# A nanobody against a Calx-beta domain-containing protein

The target, a Calx-beta domain-containing protein from Hyphomicrobiales: MSRSAVFVVTLSKASTQTVTVAYTTAPGTAVAPSDFTAESGTLTFLPGQTTKQIMVPVRDTLPGTVDEEFTVVLSAPTNATLATSSAPCTIPGEDALSGPVVSINNVSVPNP

The starting nanobody: EVQLVESGGGLVQAGGSLRLSCVASGIDLELQSFAWYRQPPGNERDWVATIVGDFIKYADSVKGRFTVSRDNAKNTLYLQMNSLEPEDTATYYCWDAINSIWGQGTLVTVSS

Modelled complex:
Amino acid sequence: MSRSAVFVVTLSKASTQTVTVAYTTAPGTAVAPSDFTAESGTLTFLPGQTTKQIMVPVRDTLPGTVDEEFTVVLSAPTNATLATSSAPCTIPGEDALSGPVVSINNVSVPNP
Amino acid sequence: EVQLVESGGGLVQAGGSLRLSCVASGIDLELQSFAWYRQPPGNERDWVATIVGDFIKYADSVKGRFTVSRDNAKNTLYLQMNSLEPEDTATYYCWDAINSIWGQGTLVTVSS
């Protein structure tokens, strides 16, 4: 029924401070709202937390279309730096044998 | 109210250059996900480029020839198009992914 792309954001180690990171979806050949639901917000890692997820609802493409791509972009970190600031997600265009579309990407935000 | 207004299109000879502008009102360009798309005559809209903060991605067909930039003080998104080819002829649209808002478009015609 519903499908989500899941992006995992990981700190390289736990911080004694609160870490925040802004995120947003960036279109490409996949566009909102037809191919995915645009999302933006802020991830908050409380002291000791190292993992957060971003869930982006996606929709099946029409049969016979090519794969389409969008990206999740991270920005504006506090109490951390970004090792990787973006991660792509491909929405398959053929074979609508669709379970949940899962894209797992680790973004390391080292504690200075 | 969110509005996007494109300008700068016109007739140019192959090998020439144009700079398109997209003036945004009601939204802050720095905080949102924006894209340029184009629609060749009689064809579907094609993705050209995306900008989110410092993240920029280009379609392969324009990579190396087109450059996206942003002027936050003027709340204006630019598309610098160099080495134009007749195949670049299209109506160019600025698009806000989060609000799903399109501009009116500006026509670019590249003559051989």
């Amino acid at each position: 029924m519903s499908r989500s792309a899941v992006f995992v954001v990981t700190l390289s180690k736990a911080s004694t401070q609160t870490v925040t990171v802004a995120y947003t979806t960036a279109p490409g050949t996949a566009v909102a709202p037809s191919d995915f639901t645009a999302e933006s917000g802020t991830l908050t890692f409380l002291p000791g937390q190292t993992t957060k997820q971003i869930m982006v609802p996606v929709r099946d493409t029409l049969p016979g279309t090519v794969d389409e791509e969008f990206t999740v972009v991270l920005s504006a970190p506090t109490n951390a730096t970004l090792a990787t600031s973006s991660a792509p997600c491909t929405i398959p265009g053929e074979d609508a044998l669709s379970g949940p579309v899962v894209s797992i990407n680790n973004v390391s935000v080292p504690n200075p | 109210e969110v509005q996007l207004v494109e300008s700068g299109g016109g007739l140019v000879q192959a090998g020439g250059s144009l700079r398109l502008s997209c003036v945004a009102s009601g939204i802050d360009l720095e905080l949102q996900s924006f894209a340029w798309y184009r629609q060749p005559p009689g064809n579907e809209r094609d993705w050209v480029a995306t900008i989110v903060g410092d993240f920029i991605k280009y379609a392969d067909s324009v990579k190396g020839r087109f450059t996206v930039s942003r002027d936050n003080a003027k709340n204006t998104l630019y598309l610098q198009m160099n080495s134009l080819e007749p195949e670049d002829t299209a109506t160019y649209y600025c698009w806000d992914a989060i609000n799903s808002i399109w501009g009116q478009g500006t026509l670019v015609t590249v003559s051989s």

The site centered on target residues Thr24 to Ala32, which run from a strand into a loop. The nanobody's Ser33, Thr50 and Tyr37 hydrogen-bonded to the backbone of this stretch, while Trp47, Val52, Trp95 and Ala97 packed along it. Nearby, its Phe55 rested on target Ala26, Thr71, Val73 and Ser86, and its Lys57 formed a salt bridge with target Glu69. Numbering is sequential along each chain and follows no antibody scheme.

All structures and changes in binding were computed, not measured. Each step was compared with the template, the best design up to that point. Replacements always refer to the nanobody.

## Valine 52 to leucine

Consider valine 52 to leucine, which was predicted to worsen binding. In CDR2, Val52 had packed against target Thr24, Ala26 and Val73, but the leucine variant could not be placed reliably. The longer side chain may have lacked room, and valine stayed.

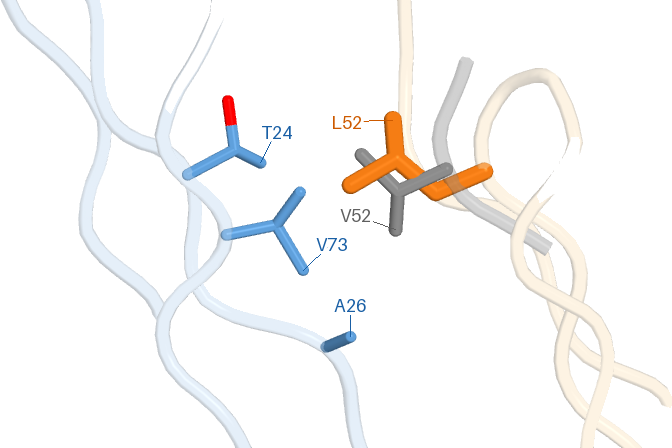
Valine 52 to leucine near target Thr24, Ala26 and Val73, with the old side chain gray, the new one orange and target residues blue. In every panel, a dashed line is a polar contact in that particular model; the description keeps to bonds found in a majority of the models.

## Serine 33 to glycine

For the serine 33 to glycine variant, the predicted strength of binding persisted. This CDR1 serine had hydrogen-bonded to the backbone of target Thr25, whereas glycine made no lasting contact. The bond apparently contributed little, though with nothing gained the template kept serine.

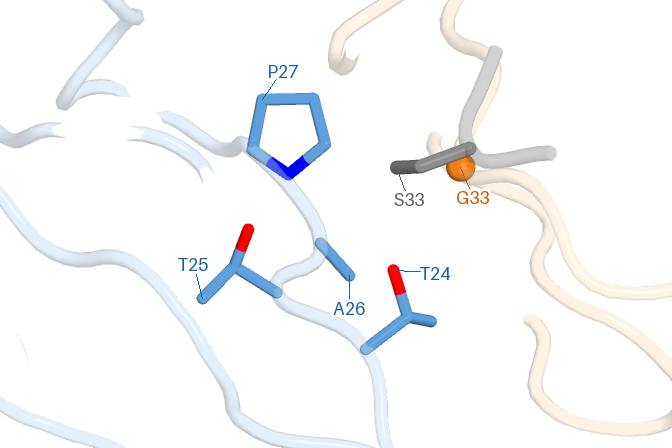
Serine 33 to glycine beside target Thr24 to Pro27.

## Serine 33 to aspartate

In simulations of the complex, the serine 33 to aspartate variant was predicted to bind less favorably than the template and was dropped. Its position on the target was uncertain. Since the bond to target Thr25 had seemed dispensable, the likelier cost was a negative charge against an uncharged strand.

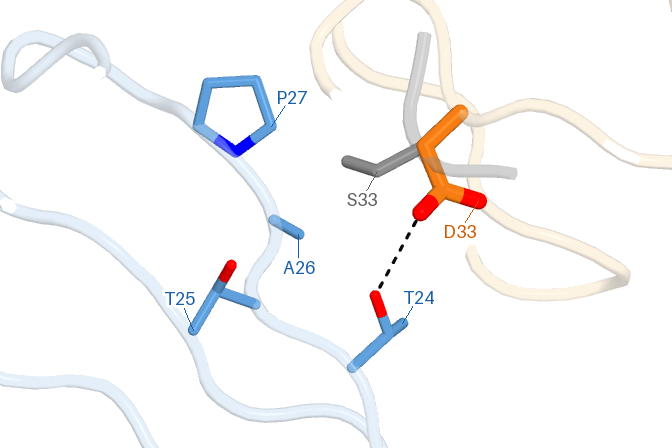
Serine 33 to aspartate beside target Thr24 to Pro27.

## Alanine 35 to arginine

Consider alanine 35 to arginine, which greatly worsened predicted binding. Ala35, in CDR1, had only grazed target Pro27, and with arginine no credible complex emerged. A long, charged side chain probably could not fit so close to the proline, so alanine remained.

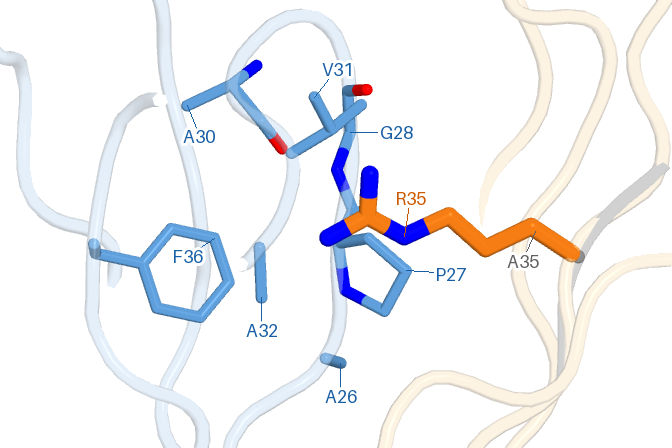
Alanine 35 to arginine, with the variant laid onto the earlier design's pose, near target Pro27, Gly28, Val31 and Ala32.

## Isoleucine 98 to aspartate

For the isoleucine 98 to aspartate variant, the computed strength of binding shrank. Ile98, in CDR3, had lain loosely over target Thr24, Ala38, Glu39 and Ser40. The aspartate variant had no dependable pose and was set aside. It gave up nonpolar surface and may also have been repelled by Glu39.

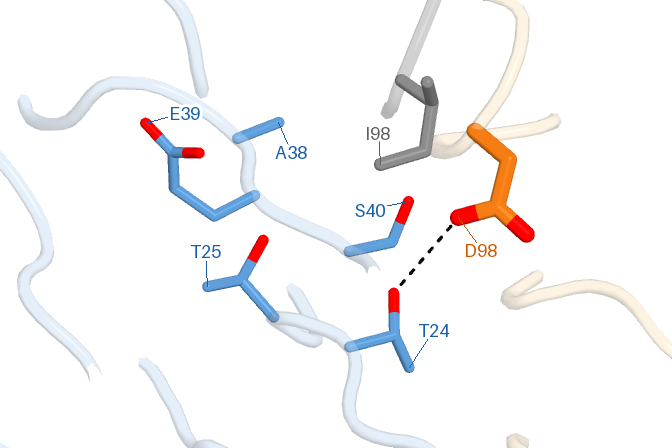
Isoleucine 98 to aspartate near target Thr24, Ala38, Glu39 and Ser40.

## Valine 52 to isoleucine

In simulations, the valine 52 to isoleucine variant was predicted to bind less favorably than the template. Valine's packing on target Thr24, Ala26 and Val73 again gave way to an uncertain arrangement. Isoleucine keeps valine's branching and adds one carbon, which suggested that size was the difficulty. Valine was retained.

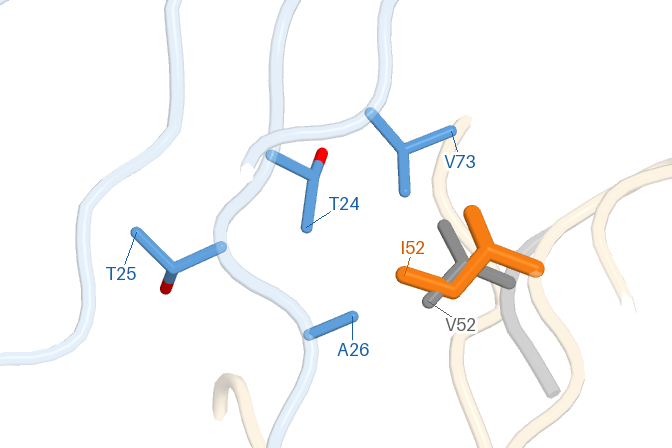
Valine 52 to isoleucine near target Thr24, Ala26 and Val73.

## Valine 52 to serine

Consider valine 52 to serine, which left predicted binding about the same. Serine only brushed target Thr24, Ala26 and Val73, where valine had packed. The position thus seemed to tolerate a smaller side chain more readily than a larger one. The template did not change.

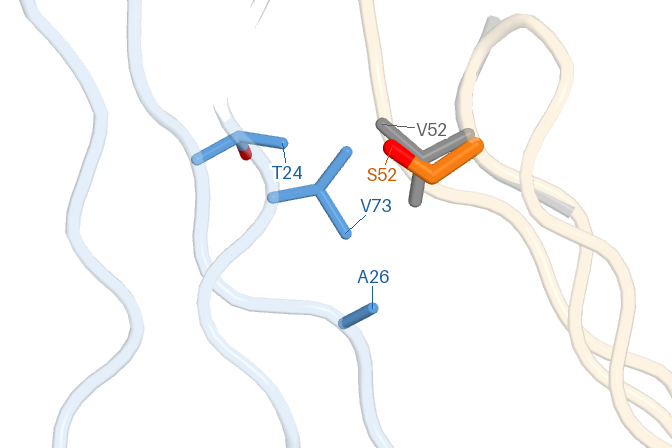
Valine 52 to serine near target Thr24, Ala26 and Val73.

## Isoleucine 98 to phenylalanine

For the isoleucine 98 to phenylalanine variant, the predicted strength of binding grew. Phenylalanine packed on target Ala38, Glu39 and Ser40, which isoleucine had scarcely reached. Its broad, uncharged ring probably covered this patch without the penalty that aspartate had paid. The variant became the template.

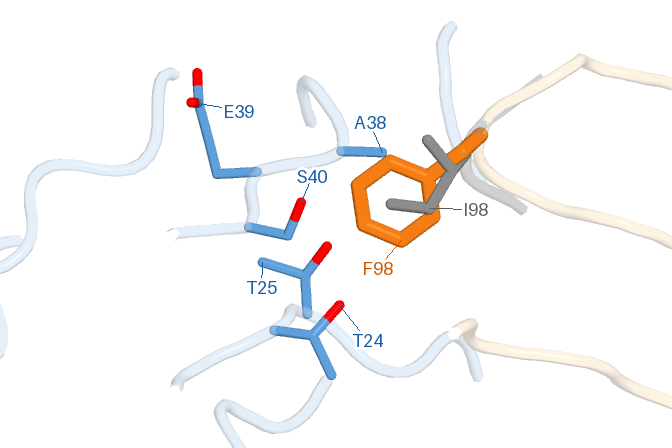
Isoleucine 98 to phenylalanine near target Ala38, Glu39 and Ser40.

## Alanine 97 to glutamine

In simulations, the alanine 97 to glutamine variant was predicted to bind more favorably than the template and succeeded it. Alanine, in CDR3, had packed only on target Pro27. Glutamine kept that contact, added packing on Thr25, Phe36 and Ala38, and hydrogen-bonded to both the backbone and the side chain of Thr25. Its reach and neutral amide, which can donate and accept hydrogen bonds, plausibly explained the gain.

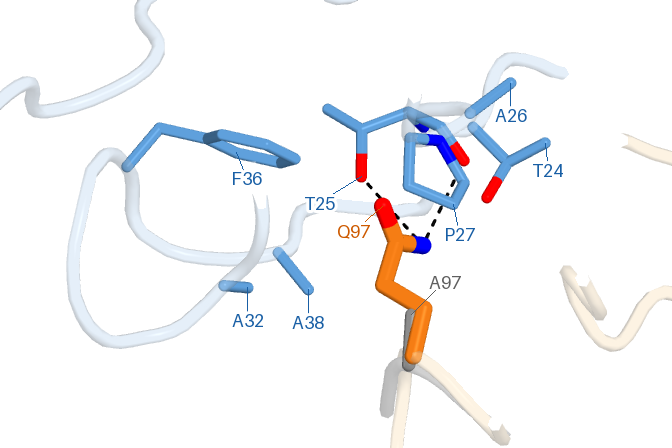
Alanine 97 to glutamine among target Thr25, Pro27, Phe36 and Ala38.

## Threonine 50 to histidine

Consider threonine 50 to histidine, which was predicted to weaken binding sharply. Thr50, in CDR2, had packed on target Ala26 and Pro27 and hydrogen-bonded to the Pro27 backbone. With histidine the complex could not be modeled with confidence. The ring was probably too bulky to replace a short, well-placed hydroxyl, and threonine stayed.

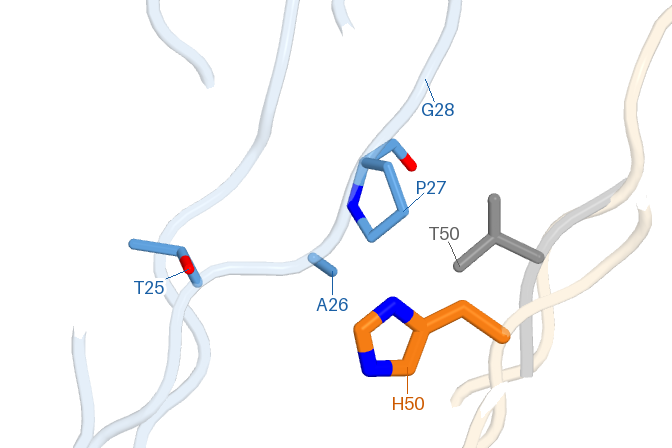
Threonine 50 to histidine beside target Ala26, Pro27 and Gly28.

## Leucine 31 to histidine, serine 33 to leucine and tryptophan 95 to valine

For the variant combining leucine 31 to histidine, serine 33 to leucine and tryptophan 95 to valine, the computed strength of binding shrank greatly. Leu31, in CDR1, had skimmed target Thr24 and Ser75, Ser33 had bonded to Thr25, and Trp95, in CDR3, had packed on Pro27, Val31 and Ala32. No trustworthy pose remained. Crowding at 33 or loss of the ring at 95 could have contributed, but the effects were inseparable. None of the replacements was kept.

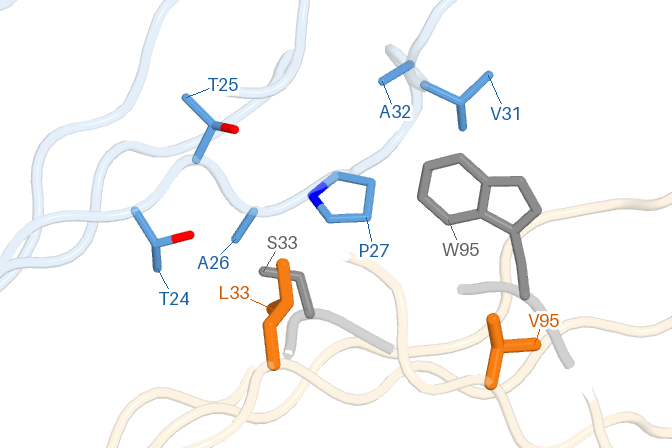
Serine 33 to leucine and tryptophan 95 to valine near target Thr25, Pro27, Val31 and Ala32.

## Serine 33 to threonine, valine 52 to threonine and lysine 57 to leucine

In simulations, the variant with serine 33 to threonine, valine 52 to threonine and lysine 57 to leucine was predicted to bind far less favorably than the template and was discarded. The original residues had supplied, respectively, the bond to target Thr25, packing on Ala26 and the salt bridge to Glu69. The variant's placement was unclear. Leucine cannot form a salt bridge, which made it a natural suspect, but it was never tested alone.

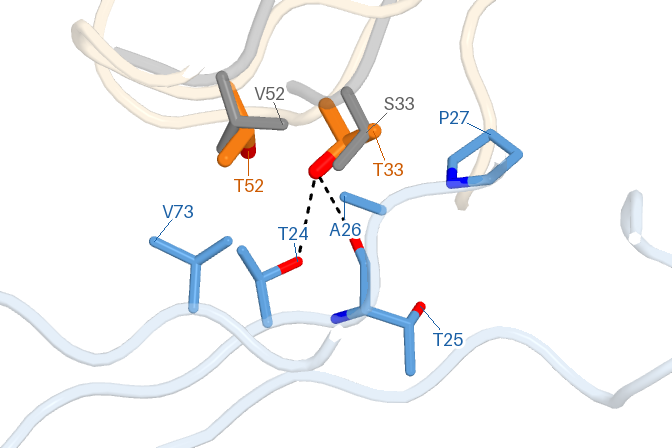
Serine 33 to threonine and valine 52 to threonine near target Thr24, Thr25, Ala26 and Val73.

## Tryptophan 95 to tyrosine

Consider tryptophan 95 to tyrosine, which improved predicted binding and entered the template. Tryptophan had packed on target Pro27, Val31 and Ala32. Tyrosine kept the Pro27 contact and exchanged the rest for a hydrogen bond to the Ala32 backbone. An aromatic ring tipped with a hydroxyl seemed to suit this loop better than the larger indole.

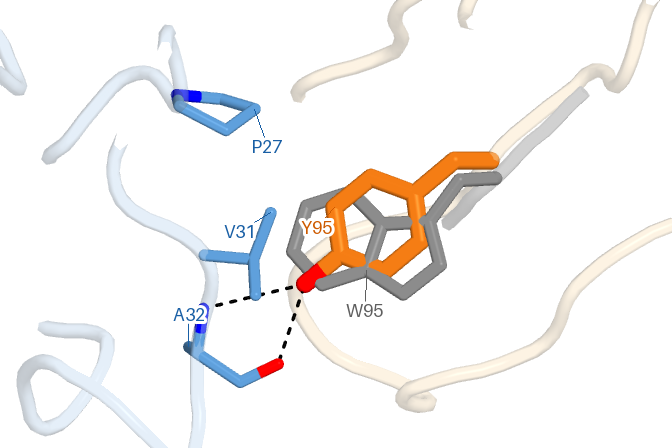
Tryptophan 95 to tyrosine near target Pro27, Val31 and Ala32.

## Alanine 35 to threonine, phenylalanine 98 to isoleucine and serine 100 to arginine

For the variant carrying alanine 35 to threonine, phenylalanine 98 to isoleucine and serine 100 to arginine, the predicted strength of binding fell steeply. Thr35, like alanine, just touched target Pro27. Ile98 packed on Ala38 but lost Glu39 and Ser40. In CDR3, Arg100 grazed only Pro33, where serine had also grazed Ala32.

Elsewhere, the nanobody's Tyr37 lost its hydrogen bond and packing with target Gly28, and its Val52 shifted from Ala26 to Thr24 and Val73. Undoing the earlier gain at 98 probably cost something, but the wider disturbance could not be assigned to one replacement. The template stood.

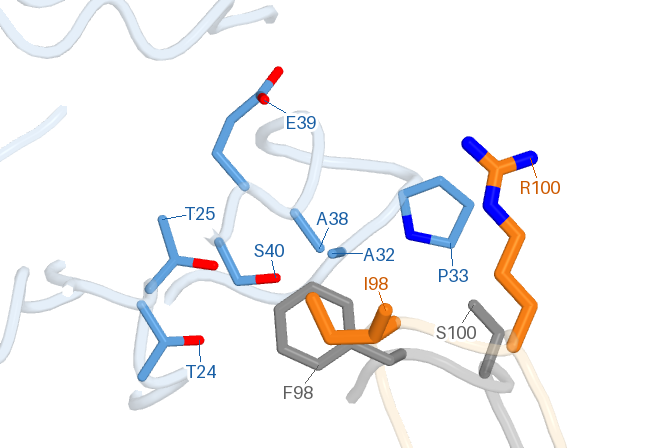
Phenylalanine 98 to isoleucine and serine 100 to arginine near target Ala32, Pro33, Ala38, Glu39 and Ser40.

## Leucine 31 to glycine

In simulations, the leucine 31 to glycine variant was predicted to bind about as favorably as the template. Leucine by now had no persistent contact with the target, and glycine had none either. The side chain appeared to matter little, and leucine was left in place.

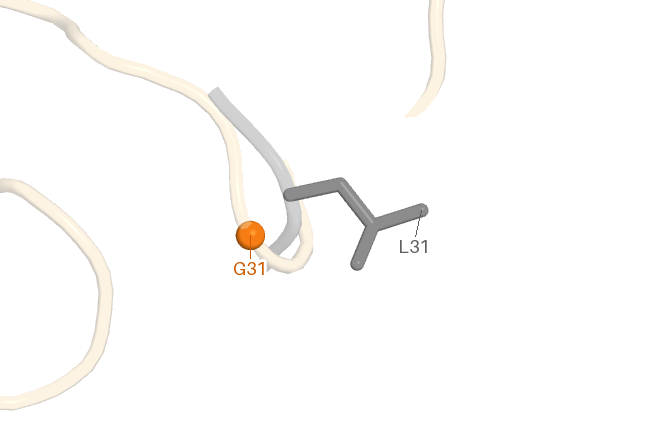
Leucine 31 to glycine, with no target residue close enough to be drawn.

## Glutamine 32 to aspartate, serine 33 to valine and valine 52 to alanine

Consider glutamine 32 to aspartate, serine 33 to valine and valine 52 to alanine, which together improved predicted binding and were carried forward. Position 32, in CDR1, made no steady contact before or after. Val33 traded serine's bond to target Thr25 for packing on Thr24 and Ala26. Ala52 touched those same residues only lightly, whereas valine had packed on Ala26. The nanobody's Gln97 also lost its packing on target Phe36.

Shrinking residue 52 may have made room for valine at 33, but no single replacement could be credited.

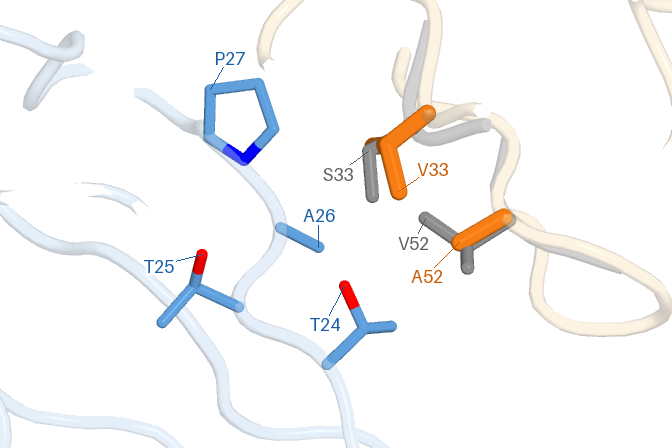
Serine 33 to valine and valine 52 to alanine beside target Thr24, Thr25 and Ala26.

## The resulting design

The best design overall was predicted to bind far better than the start, with a confidently modeled interface. It carried Asp32, Val33, Ala52, Tyr95, Gln97 and Phe98.

Its sequence: EVQLVESGGGLVQAGGSLRLSCVASGIDLELDVFAWYRQPPGNERDWVATIAGDFIKYADSVKGRFTVSRDNAKNTLYLQMNSLEPEDTATYYCYDQFNSIWGQGTLVTVSS

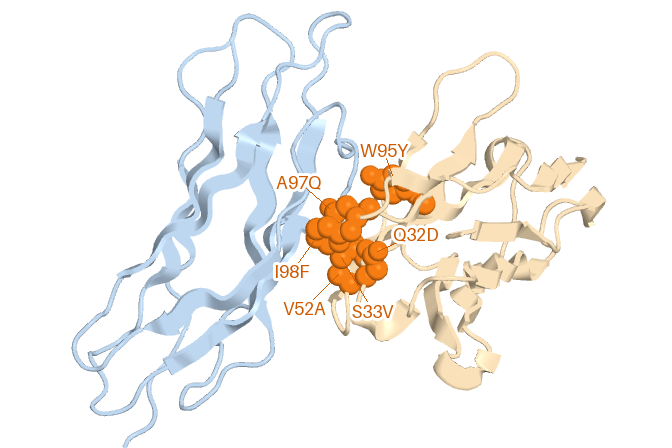
The whole final complex, with the target pale blue, the nanobody pale orange and the side chains that differ from the start as orange spheres.

## What the target wanted from a binder

The predictions favored close packing around target Pro27, with neutral side chains hydrogen-bonded to the nearby backbone. In CDR3, that meant a hydroxyl-bearing ring at 95 to reach Ala32, an amide at 97 to pair with Thr25, and a broad nonpolar ring at 98 over Ala38 to Ser40. In CDR2, it meant a compact threonine at 50 against Pro27. Valine at 33 over target Thr24 and Ala26 was favored in company with alanine at 52 and aspartate at 32.

The nanobody's Tyr37 and Trp47 held the target loop from Gly28 to Val31, its Phe55 covered Thr71, Val73 and Ser86, and its Lys57 paired with Glu69. None was varied alone, so the case for keeping them rested mainly on their modeled contacts.

The predictions disfavored anything larger than valine at 52, histidine at 50, arginine at 35, and negative charge at 33 or 98. They favored extra bulk at 97 and 98, where the target seemed to have room for it.